The target is the UPF0310 protein SAMN05444679_12085, from Pseudomonadota.

Target sequence: MNRRNWIAIASAEHARRGRDHAGLGFMQVGHGKLAPLRRLAPGDRVAYYAPATVLHGTDKLQSFVSIGVVQKGEPYEADMGGGFVAWRRDVGYVAAQEAPILPLIDHLDFVEDPKRWGYKLRFGLLEVSDHDIHLIAGAMNASIRALDL

Starting binder: MSEETIREILEILEEVRRSPVLREALKDPAIREAAEEAERAANDPNATSIEIINAFDDLKMHLAFLFFYGGEGDDDSPEAKIILKMIRVLRENQ

Predicted starting complex, target first:
């Protein structure tokens, strides 16, 4: 079974909310859009990169804040209140430490130019190599076995 | 959304097009398409505030990850200052 690996982008506040959700964790991508979530499959690994602590923040948090495995089921709608609906997938987040990306930049396969390392992250969801997800998991002190790596 | 905010968005889009660094980034089709959609939405009298903000945020994501959130950029550079204006507008219109 060829499981894929992904980096998803959100503010730390948003990623932590999905990580710390009571029961099973969840993920959202972009403005809560469905189409990006259909690229993911159960068993895929996802690590969340947060450029800043809050949405539209200007602090340079620049850290991975969660890592986990996409769960069975299809994307589903969630009521965010005020008539706003966002699409989600369930994620089994593993125990991990938040970890900065900067020490990893020279070692990540997806980074073709270290001076513009954010180039591929601008799309909000990026498929990455097994090497990259292993490196991220290691930096986060996440169990390789729990991620089925 | 106020007409002043819409005018500010359009002014920022013009700054992007005039910036040597950010103008070069517009050669990327995805970035150009995001910029065109932001301008279209801001000029559409029927567009909702959410549509306008989401289109502008899509462009911000592209530019900020190239020149603010993801590189050896100078935070005092002309392009960083334009991106900070984008971020401020988006934050103020949450």
């Amino acid at each position: 079974m060829n499981r894929r690996n992904w980096i998803a982008i959100a503010s730390a506040e948003h990623a932590r909310r999905g990580r710390d959700h009571a029961g099973l964790g969840f993920m959202q991508v972009g403005h809560g859009k469905l189409a990006p979530l259909r690229r993911l499959a159960p068993g895929d690994r996802v690590a969340y990169y947060a450029p800043a602590t809050v949405l539209h923040g200007t602090d340079k948090l620049q850290s991975f804040v969660s890592i986990g495995v996409v769960q069975k089921g299809e994307p589903y709608e969630a009521d965010m209140g005020g008539g706003f609906v966002a699409w989600r997938r369930d994620v089994g987040y593993v125990a991990a430490q938040e970890a900065p990306i900067l020490p990893l930049i020279d070692h990540l396969d997806f980074v073709e130019d270290p001076k513009r390392w954010g180039y591929k992250l601008r799309f909000g969801l990026l498929e990455v190599s097994d090497h990259d997800i292993h490196l991220i998991a290691g930096a986060m002190n996440a169990s390789i076995r729990a991620l089925d790596l | 959304m106020s007409e002043e905010t819409i005018r500010e968005i359009l002014e920022i889009l013009e700054e992007v097009r005039r910036s040597p660094v950010l103008r070069e980034a517009l050669k990327d089709p995805a970035i150009r398409e995001a910029a065109e959609e932001a301008e279209r939405a801001a000029n559409d009298p029927n567009a909702t505030s959410i549509e306008i903000i989401n289109a502008f945020d899509d462009l911000k994501m592209h530019l900020a990850f190239l020149f603010f959130y993801g590189g050896e950029g100078d935070d005092d550079s002309p392009e960083a200052k334009i991106i900070l204006k984008m971020i401020r507008v988006l934050r103020e219109n949450q």

Every structure and effect described here is a model's prediction, and none has been checked by experiment.

What happens with E72->D, in the loop after the binder's fourth helix? By the model, the mutant is about as likely to bind as its parent, the starting design. Glutamate and aspartate both lie against the target's K115 and share a backbone-to-backbone hydrogen bond with it. Shortening the side chain preserves the charge, and that bond needs no side-chain atoms, which probably explains the tie. E72 stays.

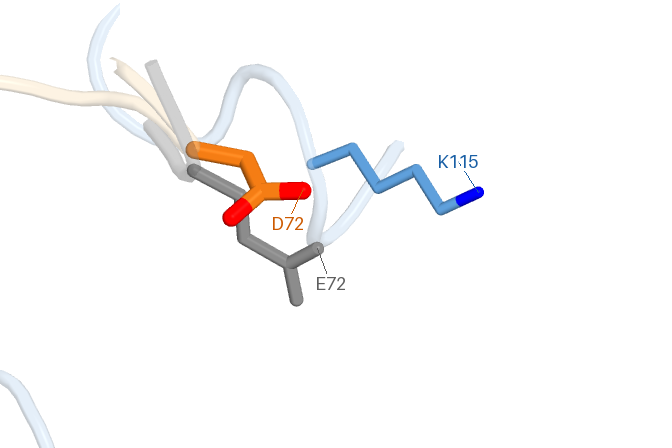
E72->D beside the target's K115, with the old side chain in gray, the new one in orange and target residues in blue. In every panel, a dashed line is a polar contact in that particular model; the discussion ignores those that don't recur across predictions.

How does L66->Y, in the fourth helix, compare? The model makes this mutant less likely to bind. Leucine rests against the target's Y119, while tyrosine reaches both Y119 and R116. Nearby, however, the binder's F68 loses its backbone hydrogen bond to the target's K60. The larger ring may be shifting the end of the helix to make room for itself, and the parent keeps leucine.

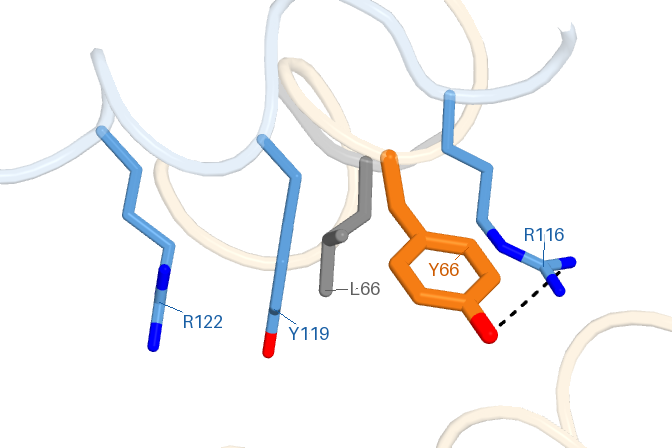
L66->Y with the target's R116, Y119 and R122.

What about a charge at the same position, L66->D? Binding is again predicted to be less likely. Aspartate forms a salt bridge with the target's R116 but gives up the contact with Y119. A charged group is costly to strip of water, and this ion pair seems a poor exchange for a nonpolar side chain against an aromatic ring.

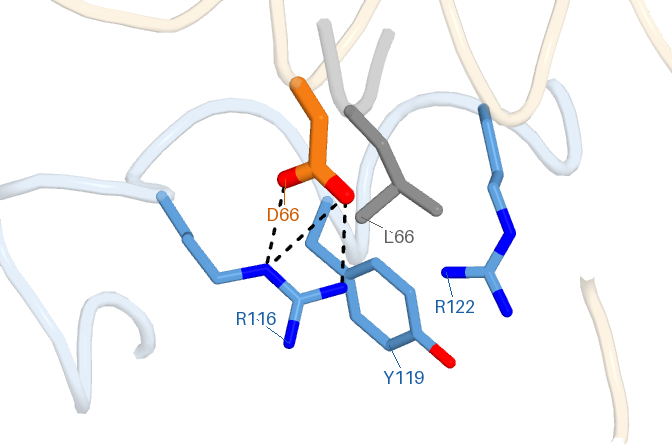
L66->D with the target's R116, Y119 and R122.

And how does L66->W fare? It is far less likely to bind, by the model. Like tyrosine, tryptophan touches the target's R116 and Y119, and the binder's D28, I31 and F65 also pick up contacts with Y119. But the binder's F65 leaves the target's Y49, and its F68 loses both the packing on the target's T58 and the backbone bond to the target's K60. The bulky ring appears to reseat the binder around Y119 at the expense of the rest of the site, so L66 remains.

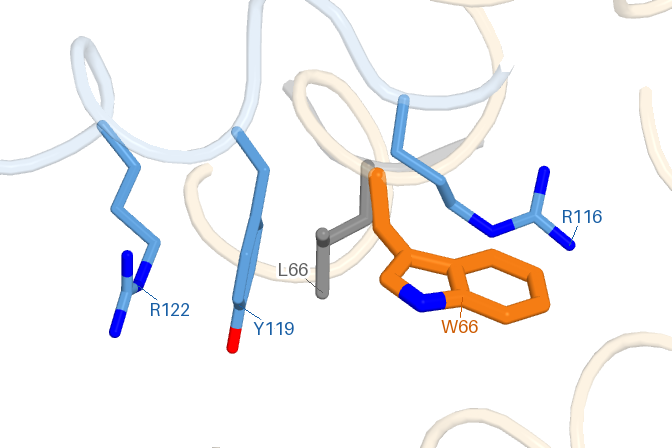
L66->W with the target's R116, Y119 and R122.

What does N54->F do, earlier along the fourth helix? This mutant is more likely to bind, according to the model. Asparagine lies against the target's H31; phenylalanine keeps that contact and extends to the target's F84. A nonpolar ring suits a pair of aromatic neighbors and plausibly covers surface that the small amide left open. No loss shows up elsewhere, and the mutant carrying F54 becomes the parent.

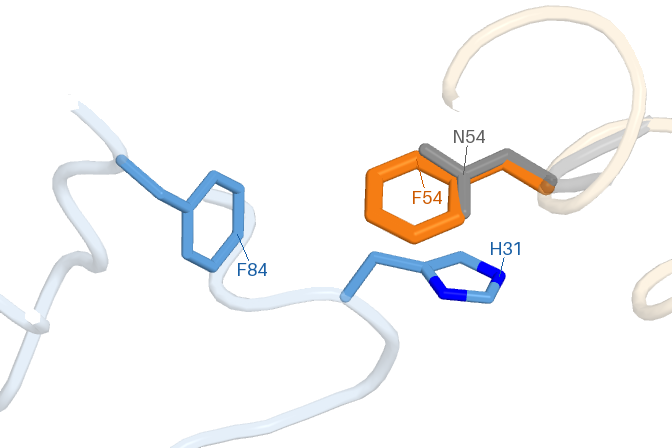
N54->F with the target's H31 and F84.

Where does Y69->M, just past the end of that helix, leave the design? The predicted chance of binding falls. Tyrosine sits against the target's P51, hydrogen-bonds to the backbone of the target's G57, and uses its own backbone to bond with the target's Q62. Methionine, with neither ring nor hydroxyl, only grazes the target's Y49, P51, Q62 and W117.

The effects spread: the binder's K60 loses its hydrogen bond to the target's H56, and the binder's F68 lets go of the target's T58 and K60. New polar contacts from the binder's D57 and D58 to the target's H31 and K33 do not compensate. Tyrosine probably anchors this stretch of the binder, and it is retained.

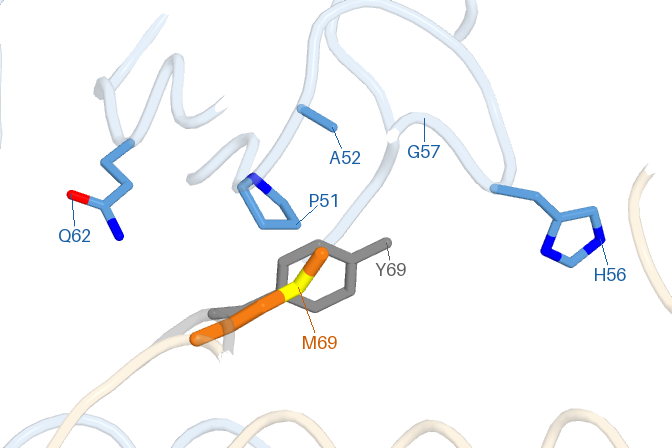
Y69->M with the target's P51, A52, H56, G57 and Q62.

What follows from G70->P, the next residue in the loop? The model finds the mutant much less likely to bind. Glycine makes backbone-to-backbone hydrogen bonds with the target's W117 and G118, whereas with proline the model cannot place the binder reliably, so there are no new contacts to interpret. Proline lacks an amide hydrogen and sharply restricts the backbone, which may rule out the shape this loop needs. The parent is unchanged.

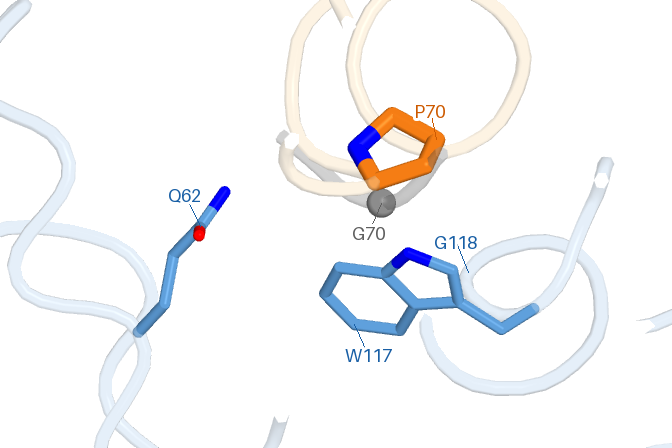
G70->P with the target's Q62, W117 and G118.

How does the design respond to F65->V, back in the fourth helix? Binding becomes far less likely in the prediction. Phenylalanine fills a largely nonpolar pocket formed by the target's I9, Y49, P51, G118, L121 and R122. Valine still meets G118, L121 and R122 but falls short of the others, presumably leaving a cavity. The binder's D57, D58 and Y69 gain contacts with the target's H31, K33 and A52, respectively, without making up the loss. F65 stays.

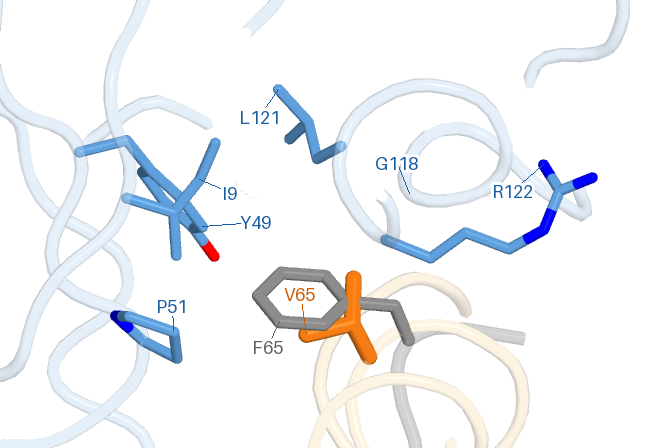
F65->V with the target's I9, Y49, P51, G118, L121 and R122.

What comes of M61->R, a turn earlier in the helix? By the model, this mutant is less likely to bind. Methionine only brushes the target's I9 and R122, while arginine makes a hydrogen bond to the backbone of R122. The binder's D57 also gains a bond to the target's H31, but its A30 comes off the target's F123 and its F65 off the target's G118. Fitting a long, positive side chain beside the target's own arginine may disturb the surrounding packing, and the mutation is dropped.

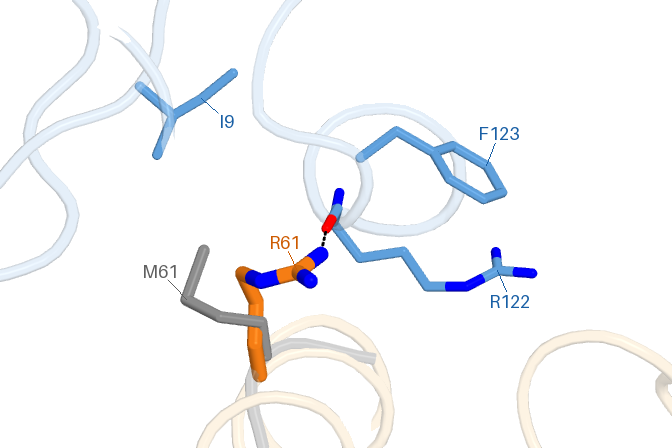
M61->R with the target's I9, R122 and F123.

What does L66->W do in the present parent, which carries F54? Once more, the mutant is predicted to be far less likely to bind. Tryptophan adds the target's R116 to leucine's contact with Y119, the binder's I31 and F65 again engage Y119, and the backbone of its Y69 bonds to the target's Y49. This time the binder's D28 loses its salt bridge with the target's R122, and the binder's A30 and F54 part from the target's F123 and H31. The casualties differ between the two backgrounds, but both suggest that the ring fits only by displacing other parts of the interface. Leucine is kept.

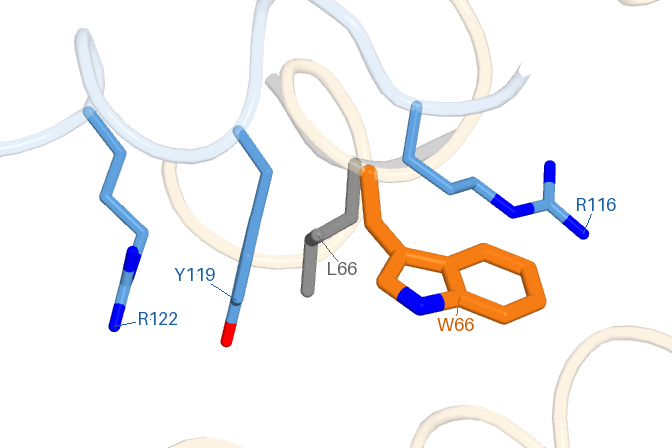
L66->W in the F54 parent, with the target's R116, Y119 and R122.

How does F68->W, at the end of the fourth helix, turn out? The model rates it about as likely to bind as the parent. Phenylalanine lies against the target's T58 and K60 and bonds to that lysine through its backbone. Tryptophan keeps only the packing on K60, but hydrogen-bonds to the backbone of T58, as its ring NH allows. The binder's D57 and Y69 also gain hydrogen bonds to the target's H31 and Y49. The exchanges appear to balance, and the parent stands.

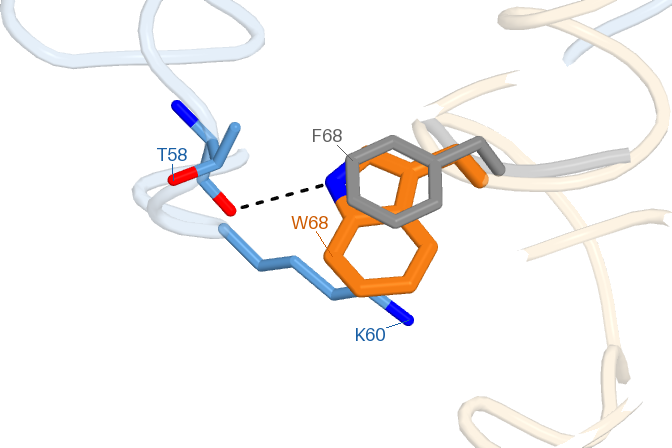
F68->W with the target's T58 and K60.

What is the effect of G70->V in the loop? The predicted likelihood of binding hardly moves. Valine keeps a backbone hydrogen bond to the target's W117 and adds packing against it, though glycine's bond to G118 disappears. The binder's Y69 gains contact with the target's A52, while its E72 loses the backbone bond to the target's K115. The loop can apparently adjust to a side chain here, so proline's effect is unlikely to be a simple matter of size. G70 remains.

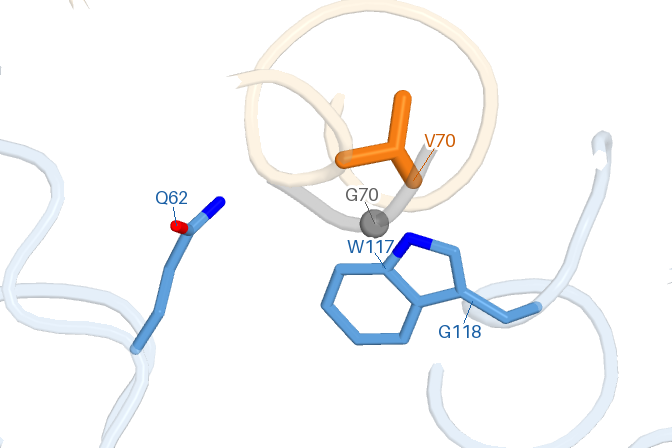
G70->V with the target's Q62, W117 and G118.

What about L84->F, in the binder's fifth helix? Mutant and parent are about equally likely to bind, by the model. Both side chains rest on the target's T58, so the ring finds no new partner. The binder's F68 and Y69 lose backbone bonds to the target's K60 and Q62, while its D57 and Y69 gain bonds to the target's H31 and Y49. Either nonpolar residue seems adequate, and leucine stays.

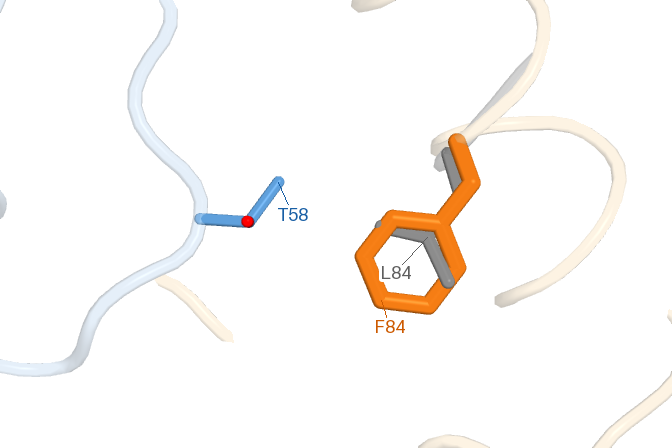
L84->F in the binder, with the target's T58.

How does G70->D compare with the parent? The model sees essentially no change in the chance of binding. Aspartate makes only glancing contact with the target's Q62, K115 and W117, and glycine's backbone bonds to W117 and G118 are gone. As with valine, the binder's Y69 gains the target's A52 and its E72 loses the bond to K115. Those backbone bonds therefore look dispensable, which points to backbone geometry as the likelier trouble with proline. The mutation is not carried forward.

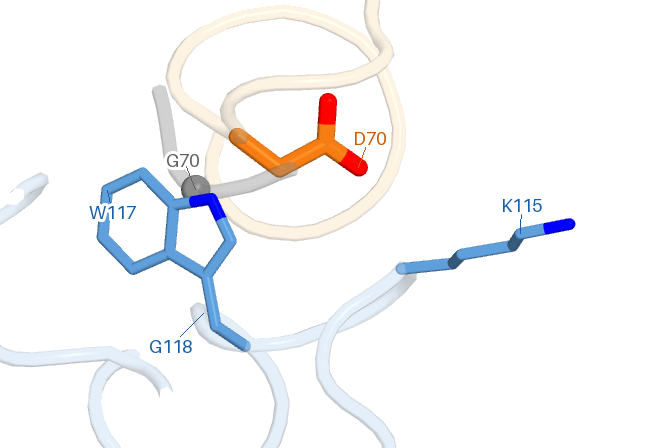
G70->D with the target's K115, W117 and G118.

What happens with a small side chain at position 61, M61->A? This mutant is less likely to bind in the model's estimate. Alanine retains a faint contact with the target's R122 but loses methionine's light touch on I9. The binder's A30 also comes off the target's F123, just as it did with arginine. Since both replacements disturb the same contact, methionine may help seat its neighbors, doing more than its own sparse contacts suggest. It is kept.

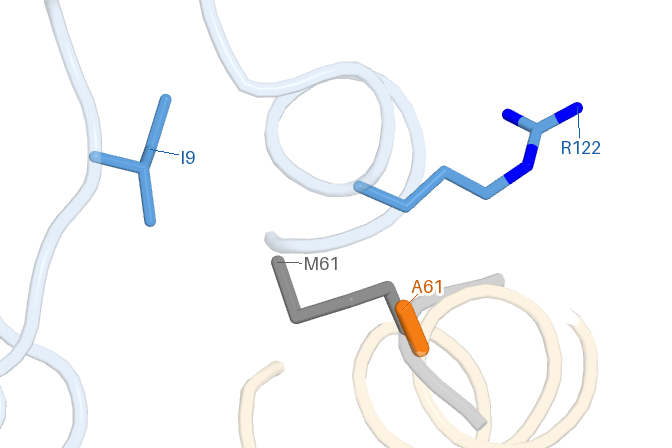
M61->A with the target's I9 and R122.

And what of I31->L, in the binder's third helix? The model judges binding less likely. Isoleucine only skims the target's R122, and leucine has no lasting contact with the target. So small a difference does not really explain the outcome, although moving the side chain's branch point could alter packing within the binder. I31 stays.

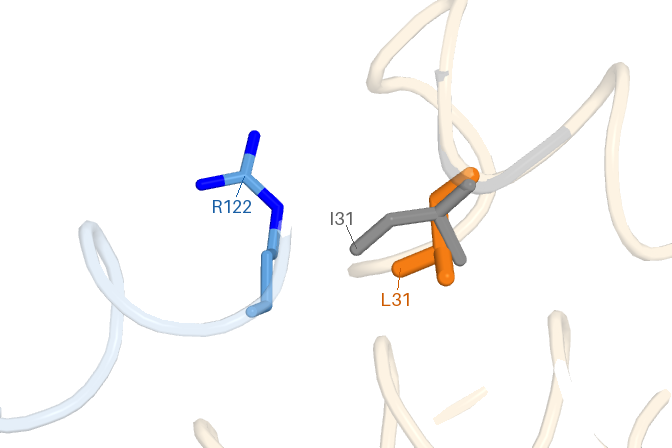
I31->L with the target's R122.

What does F68->V do at the end of the fourth helix? The mutant is more likely to bind, by the model. Valine keeps the backbone hydrogen bond to the target's K60 and gives up phenylalanine's packing on that lysine and on the target's T58. The contacts alone do not account for the gain. With tryptophan neutral and valine favorable, an aromatic ring seems tolerated but unnecessary beside these polar residues, and a compact side chain may let the helix settle more easily. This mutant becomes the parent.

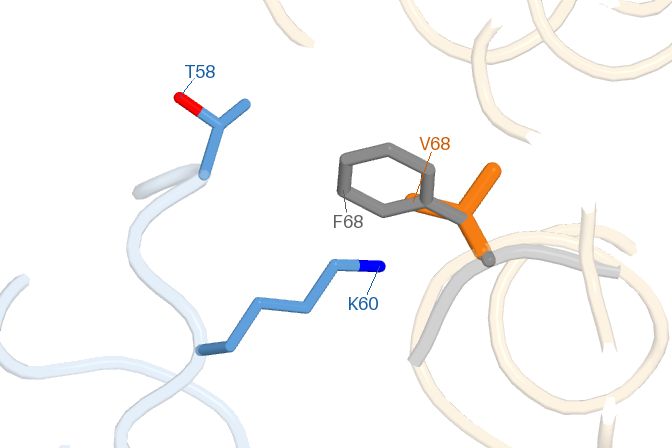
F68->V with the target's T58 and K60.

How does E72->L fare in the loop of this parent? It is predicted to be no more or less likely to bind. Leucine preserves glutamate's packing and backbone bond with the target's K115 and also touches P114 and W117, while the binder's D57 loses contact with the target's H56. Together with the aspartate result, this suggests that neither the charge nor the length of this side chain matters much. E72 is retained.

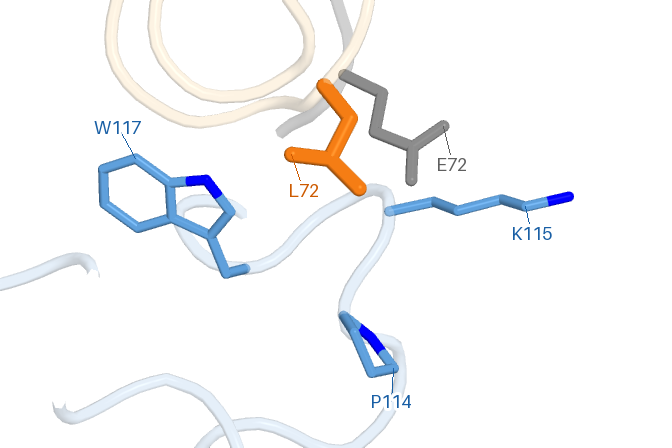
E72->L with the target's P114, K115 and W117.

The best design overall carries N54->F + F68->V. By the model it is more likely to bind than the starting design, and its interface is predicted with confidence.

Final binder: MSEETIREILEILEEVRRSPVLREALKDPAIREAAEEAERAANDPNATSIEIIFAFDDLKMHLAFLFVYGGEGDDDSPEAKIILKMIRVLRENQ

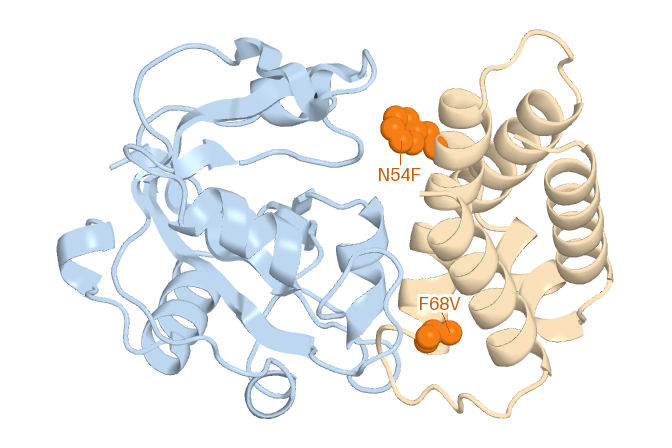
The whole final complex, with the target in pale blue, the binder in pale orange and the side chains changed by N54->F + F68->V as orange spheres.

What, then, does this target want from a binder? The predictions favor an interface built on the fourth helix and the loop after it. The binder's F65 supplies a large nonpolar ring for the pocket around the target's I9, Y49, P51 and L121, and its Y69 offers a ring and hydroxyl to the target's P51 and G57. Position 54 benefits from an aromatic side chain spanning the target's H31 and F84. Position 66 does best with leucine against the target's Y119, and position 68 with a compact valine. The binder's M61 and I31 are worth keeping despite their modest contacts.

Around this core, the binder's D28 and H62 engage the target's R122, its D58 and D75 pair with the target's K33 and K60, and its fifth helix covers the target's H56 and T58. Of these supporting positions only 84 is varied, and it accepts leucine or phenylalanine. Loop positions 70 and 72 also allow some latitude.

The predictions argue against shrinking the binder's F65, giving up its Y69, placing a bulky ring or an acid at 66, putting arginine or alanine at 61, and introducing proline at 70. They favor added contacts only where the existing packing survives, since a new salt bridge or hydrogen bond can come with a poorer fit overall.